# Tuning an antibody against a type 1 glutamine amidotransferase

The target is a type 1 glutamine amidotransferase from Rhodobacterales, possibly a single domain of it.

Target sequence: MPVWAVVDGEFPDSVEACDGWLVTGSPLGAYEDHAFIPRLEAFLREIRAAGRPLVGICFGHQIIAQAFGGRVIRHPGGIKIGRQSYEVEGLGRLALNAWHGDQVVEVPEGAEIIATGEDVPVGAMRIGDRVLTLQTHPEMTNACLLGLVDLRRDTGIFAPGQVEAAEAAADEPVDSARAAEWIGDFYRRALAG

Starting antibody Fv, with heavy (HC) and light (LC) chains each numbered sequentially: VH: QVHLQQSGAELLRPGTSVKMSCKASGYNSDSYDDGWTKQRPGHGLEWIGDIIQLFDFVNYNEKFKGKATLTADKSSSTAYMQFSSLTSEDSAIYYCARHLQESFTKKLKMYWGQGTSVTVSS VL: DIILTQDELSNPVTSGESVSISCRSSKSLVFDYGVLYLNWFLQRPGQSPQLLIYLADFRDSGVSDRFSGSGSGTDFTLEISRVKAEDVGVYYCQQDSLYSETFGGGTKLEIK

Predicted starting complex, target first:
């Protein structure tokens, strides 16, 4: 599977390089240098115009929303971390790990909101049958979450008790396998049509 | 241009309550937070709390929990703050501010009202 | 809770000089993605606070380039070059974690 580090200026030559596309979040993703963002947004619009399947997670959810006319702001209730419950259209409840300081507050024209969570009005969205995005990290294990918490626990970004709540919730399993199947099913349907 | 107009000065007796308002006018379609700040004469600025209208959720400074009540009316673009059980320590100017931090542009949209003077006579 | 500490300026400043105003945070203000949520305000006599600097070093629209901000996790500075009479007032730093906000105690700038 080809990978391009767009934050380092690495971009595919064209949308024909792959049959389907995934945009992920970087654990080290910094918004301070914005040079890659307009170029990434332009490439995302090319993917959509070509009708190619496109999935975004975390940062990918946000940048796809913005590229297609939505709006992303700093998370109104502070950073969202740890095991969160999402009501997902057609799947019911999924528990997944979150780690985001921003969120989508306006979806693009034509988008459907297909998942919501506590203080997350756009937990996931779909645009037609070719675009699927979700705010959470379906790949994030409880061990990974706890590692991130340990790295950042002594900063001012967490409300009192927030770290402890996230650590306690990490005793419960997350639905990563169900989320992976959901994303896989999306790609299979989009490529078949 | 967004303009925040706060309600007029209040002269009140100890033990009573006051409810002050902050009305926004101009173009204001964004998902803003409305914050309230206290400034006693000769003192600095002290944050009271923010109302996050998108979720109808309020963050309070612990010092003001139970004392201040923040509400909003989205249809009239007006935020409210009520102070209960007034004492002379509540004599101050109270400012409202409306703000939104955009993620990718890093732009901060922020607007302040002119302040509401509250005097609690003993 | 996050505590912001601002030092006092010892004496009035001569018009045309440069001045530095400090703000120290009890905890790191580095948010996700390396962003520093620290703002600077000027409150002129009898007026509402005016935003000058946000995200530690971004000037608000219409603010003179005589104002600049800098800082790292806990230590922040507002620099004012060629101080003018219109700069008189109290300067506040503010952190905004959205679950909590804190103002510094203020630094008064006087001319002459």

Every structure and every effect on binding here comes from computational prediction, not from measurement.

## 1. What happens with HC L54->Y + S103->L?

The pair is computed to be favorable and becomes the working design. In CDR-H2, HC L54 touches only target V105. Tyrosine keeps that contact, reaches target I73 and hydrogen-bonds to the V105 backbone.

In CDR-H3, leucine stays against target V72 and D102 but gives up the serine's hydrogen bonds to D102 and the V72 backbone. The larger side chains may cover these target strands better, though neither change can be credited separately.

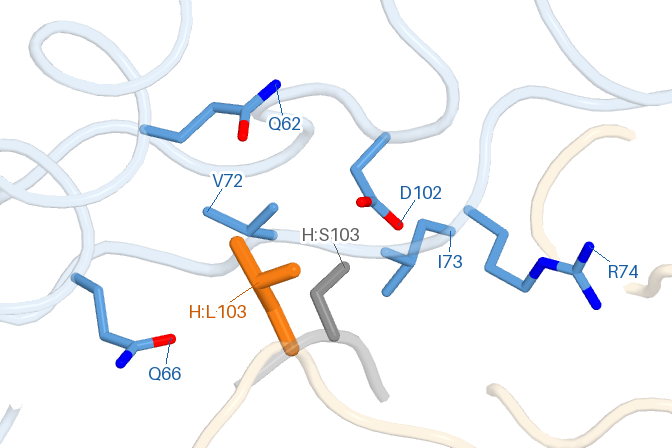
HC S103->L near target V72, I73 and D102, with the old side chain in gray, the new one in orange and target residues in blue. Throughout, dashed lines are the polar contacts of just the one model drawn; the description keeps to bonds found in a majority of the models.

## 2. How does HC S31->R + Y54->E fare?

This combination is computed to be unfavorable, so it is dropped. HC S31, in CDR-H1, hydrogen-bonds to target R71, and arginine instead sets one positive charge against another. HC E54 forms a salt bridge with R71 but loses the tyrosine's contacts with target I73 and V105. Charge repulsion, the missing ring or both could be responsible.

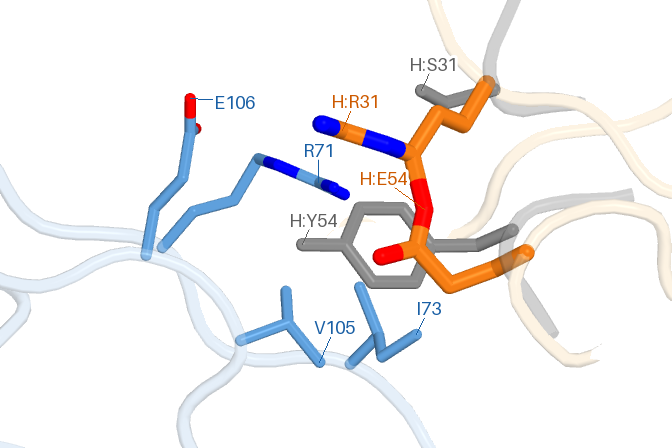
HC S31->R + Y54->E with target R71, I73, V105 and E106.

## 3. What does LC Y33->D do?

The change is computed to be strongly unfavorable and is discarded. In the working design, this CDR-L1 tyrosine rests against target Y31 and F59, and its backbone hydrogen-bonds to that of Y31. With aspartate, the complex cannot be placed reliably, so its contacts are unknown. A short, charged side chain is probably a poor substitute for a ring among aromatic neighbors.

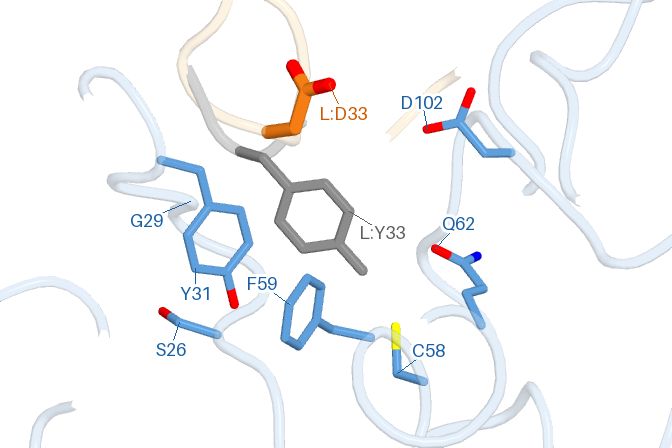
LC Y33->D near target Y31, F59 and Q62.

## 4. And HC S31->I?

Isoleucine is computed to be favorable and joins the working design. It trades the serine's hydrogen bond to target R71 for nonpolar contact with target V105.

Its surroundings adjust as well. HC E102 forms a salt bridge with R71, HC L103 gains a backbone hydrogen bond to target V72, and HC L100 meets target I73 as HC Y54 leaves it. A plausible reading is that position 31 is best spent covering V105 while another residue partners the arginine.

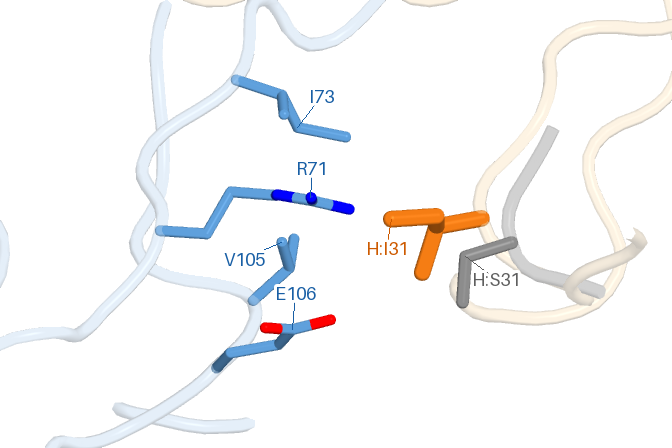
HC S31->I with target R71, I73, V105 and E106, the old binder overlaid on the new pose.

## 5. What comes of HC H99->F?

The result is computed to be favorable, and the phenylalanine is carried forward. Neither side chain at this CDR-H3 position makes lasting contact with the target, and the only gain is elsewhere, between LC Y33 and target Q62. Phenylalanine might help support the loop from within, but the contacts do not establish a cause.

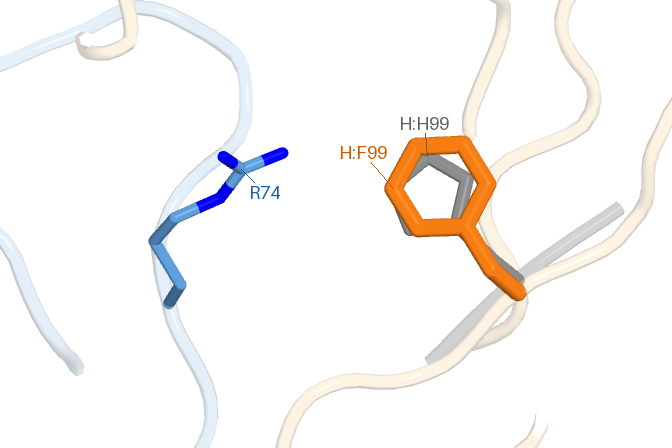
HC H99->F with target R74.

## 6. What is the effect of LC D96->S?

Serine is computed to be unfavorable, so the aspartate stays. From CDR-L3, LC D96 holds target R74 through both a salt bridge and a backbone hydrogen bond. Serine only grazes the arginine, and LC Y33 also loses its packing against target Q62. Removing the negative charge likely leaves R74 without a good partner.

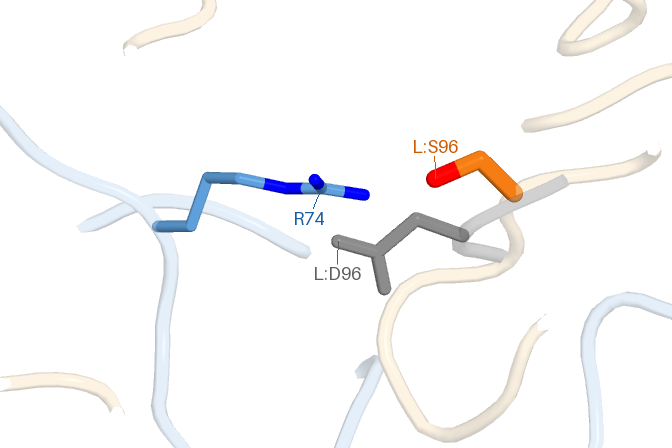
LC D96->S with target R74.

## 7. How about HC I52->F + Q101->E?

Together these are computed to be strongly unfavorable, and the working design is unchanged. At CDR-H2 position 52, phenylalanine lies against target P76, just as isoleucine does. In CDR-H3, HC Q101 only brushes target V72, I73 and R74, whereas glutamate presses against R74 and forms a salt bridge.

LC Y33 loses its packing with target Q62 but gains a backbone hydrogen bond to target Y31. These contacts offer no clear explanation, and this trial cannot divide the cost between the changes.

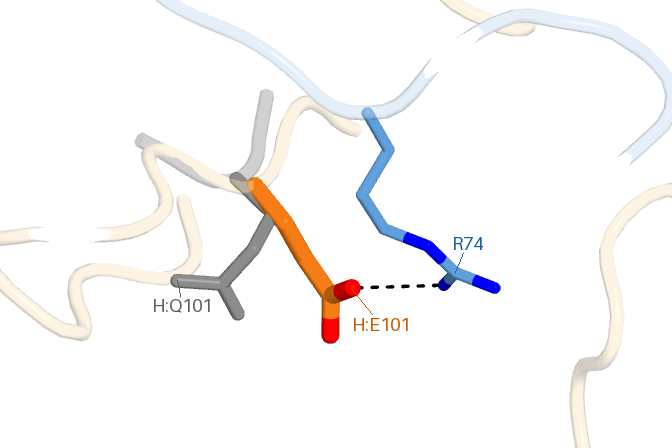
HC Q101->E with target R74.

## 8. What does HC I52->F do by itself?

Alone, it is computed to be strongly unfavorable and is set aside. Position 52 still touches target P76, but its neighbors shift. HC F57 loses P76, HC F55 exchanges target V105 for D119, and LC Y33 no longer leans on target Q62. The ring seems too bulky for this spot, preserving its own contact at the expense of those around it.

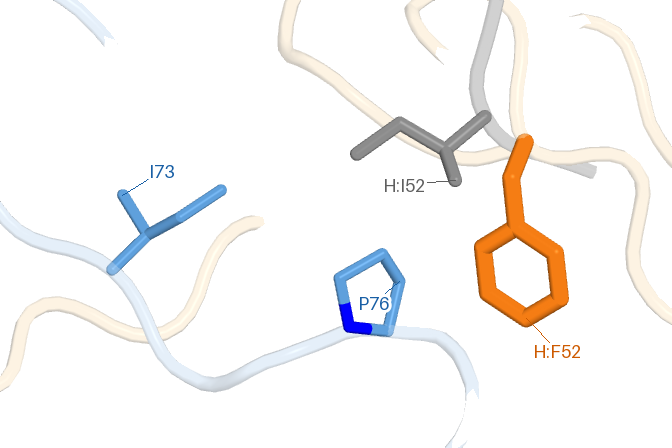
HC I52->F with target I73 and P76.

## 9. What follows from HC Q101->H?

Histidine is computed to be strongly unfavorable, and glutamine remains. The new ring makes only glancing contact with target R74. Nearby, the salt bridge from HC E102 to target R71 disappears, HC L100 leaves target I73, and HC F55 leaves target Q103.

New contacts, including a hydrogen bond from LC D32 to target W99, apparently do not compensate. Position 101 may matter more for how CDR-H3 sits than for what it touches.

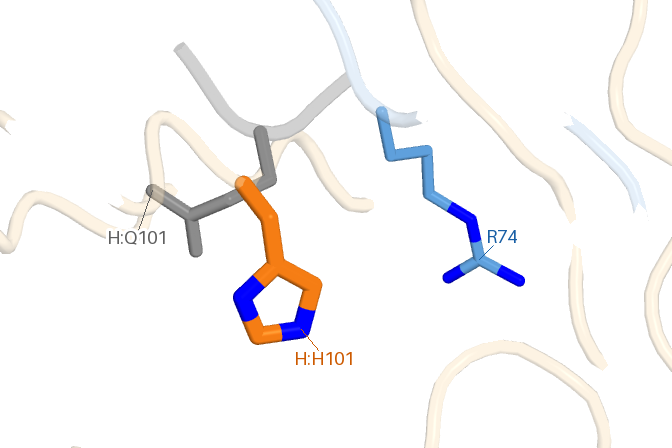
HC Q101->H with target R74.

## 10. How does LC S97->F turn out?

It is computed to be unfavorable and is not kept. This CDR-L3 serine scarcely reaches target G156, while phenylalanine settles against target I157, as does the neighboring LC L98.

Across the interface, HC F55 and F57 both lose target P76, although HC D33 picks it up, and LC Y33 loses its packing with target Q62. The added bulk may nudge the antibody away from better contacts.

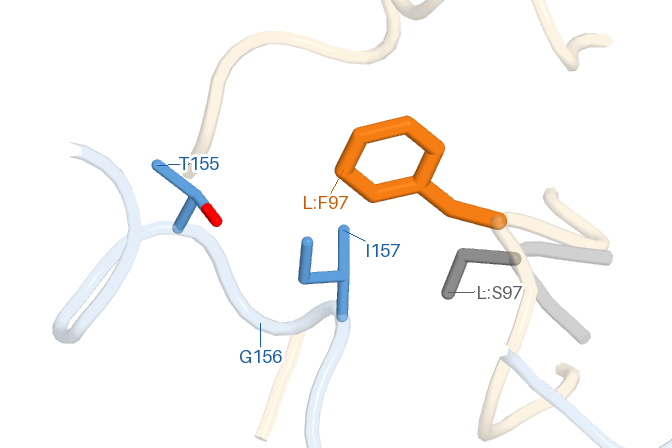
LC S97->F with target T155, G156 and I157.

## 11. What happens with LC D32->L?

Leucine is computed to be strongly unfavorable, so the working design keeps aspartate. LC D32, in CDR-L1, sits at the fringe of target I79, W99, H100 and G101. Leucine makes closer contact with the first three, which looks like a natural fit.

Yet the contacts from HC E102 to target R71, HC L100 to target I73 and HC F55 to target Q103 all vanish, as in trial 9. HC D30 takes over the R71 salt bridge, and HC Y54 hydrogen-bonds to target E106. The local gain seems to cost the heavy chain its preferred seating.

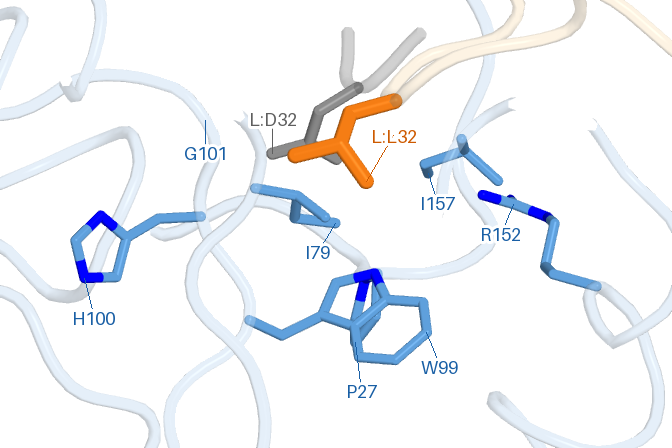
LC D32->L near target I79, W99, H100 and G101.

## 12. What does HC Q101->E do by itself?

This single change is computed to be strongly unfavorable and is left out. Glutamate again forms a salt bridge with target R74, and no contacts are lost elsewhere, so the contacts do not explain the result. Each half of trial 7 is therefore costly alone. Since neither histidine nor glutamate is tolerated, the loop may depend on glutamine's particular shape and hydrogen-bonding pattern.

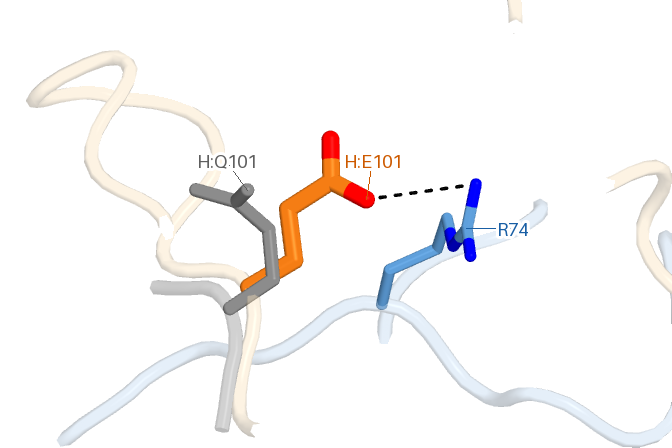
HC Q101->E with target R74.

## 13. What about HC F104->W?

Tryptophan is computed to be roughly neutral, and the working design retains phenylalanine. HC F104, in CDR-H3, occupies a largely hydrophobic pocket formed by target I37, F59, Q62, I63, Q66 and V72.

Tryptophan keeps most of these neighbors, adds target H34 and hydrogen-bonds to Q62, but no longer packs against Q62 or Q66. LC Y33 loses its hold on Q62 and HC L103 its packing with V72, while LC S97 gains a backbone hydrogen bond to target R74. Gains and losses appear to balance.

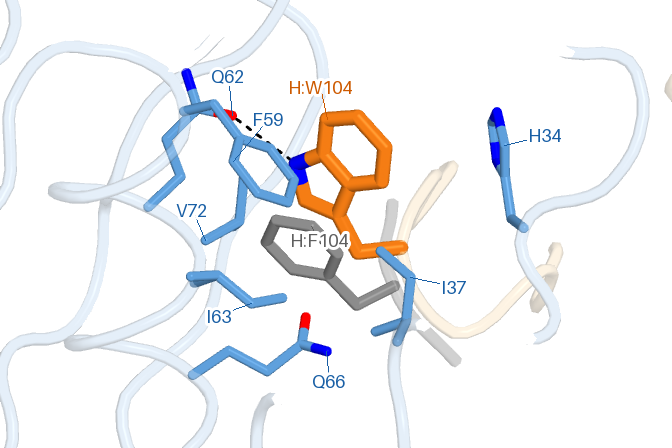
HC F104->W among target H34, I37, F59, Q62, I63, Q66 and V72.

## 14. And HC F104->Y?

Tyrosine is computed to be strongly unfavorable and is not adopted. It fills much the same pocket, losing target Q66 and adding a hydrogen bond to target Q62. LC Y33 again lets go of Q62, and this time of target F59 too.

Size alone is an unlikely cause, because the larger tryptophan is tolerated. The hydroxyl may be awkward to bury here, or the loss of F59 may be what tips the balance.

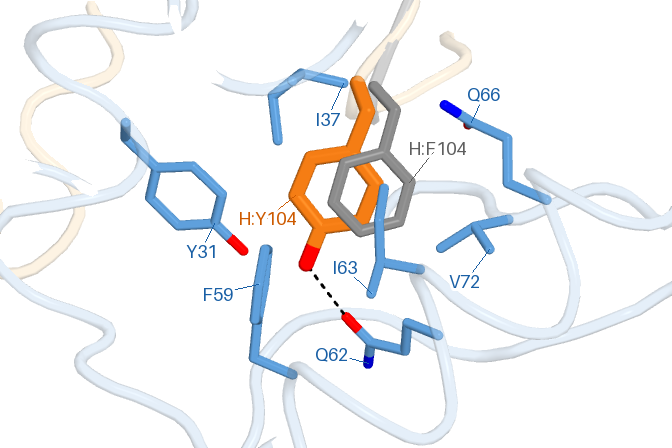
HC F104->Y among target I37, F59, Q62, I63, Q66 and V72.

## What does this target want from a binder?

The best design overall is the working design from trial 5, carrying HC S31->I + L54->Y + H99->F + S103->L with the light chain unchanged. It is computed to be much more favorable than the start, and its interface is predicted with confidence.

Final sequence: VH: QVHLQQSGAELLRPGTSVKMSCKASGYNSDIYDDGWTKQRPGHGLEWIGDIIQYFDFVNYNEKFKGKATLTADKSSSTAYMQFSSLTSEDSAIYYCARFLQELFTKKLKMYWGQGTSVTVSS VL: DIILTQDELSNPVTSGESVSISCRSSKSLVFDYGVLYLNWFLQRPGQSPQLLIYLADFRDSGVSDRFSGSGSGTDFTLEISRVKAEDVGVYYCQQDSLYSETFGGGTKLEIK

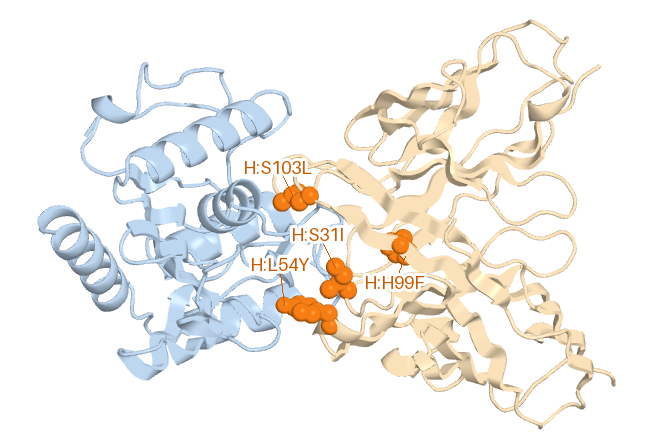
The final complex, with the target in pale blue, the binder in pale orange and side chains that differ from the start as orange spheres.

The predictions favor aromatic rings around target F59: phenylalanine or tryptophan at HC 104, and tyrosine at LC 33. They also favor nonpolar coverage of target V105 and P76, with isoleucine at HC 31 and 52 alongside HC Y54, F55 and F57. HC L103 sits against target V72, though its benefit is seen only together with HC Y54. HC F99 helps without steady target contact.

Charge is favored in specific places, with LC D96 paired to target R74 and HC E102 to target R71. LC S28, F31 and Y99, none of them varied here, hold the target loop from G156 to P160.

The predictions argue against phenylalanine at HC 52 or LC 97, tyrosine at HC 104, leucine at LC 32, serine at LC 96, aspartate at LC 33, and the combination of HC R31 and E54. HC Q101 is best left alone despite its slight contact. On this surface, a new salt bridge or hydrophobic contact is not enough to predict a gain, so check what the rest of the interface gives up.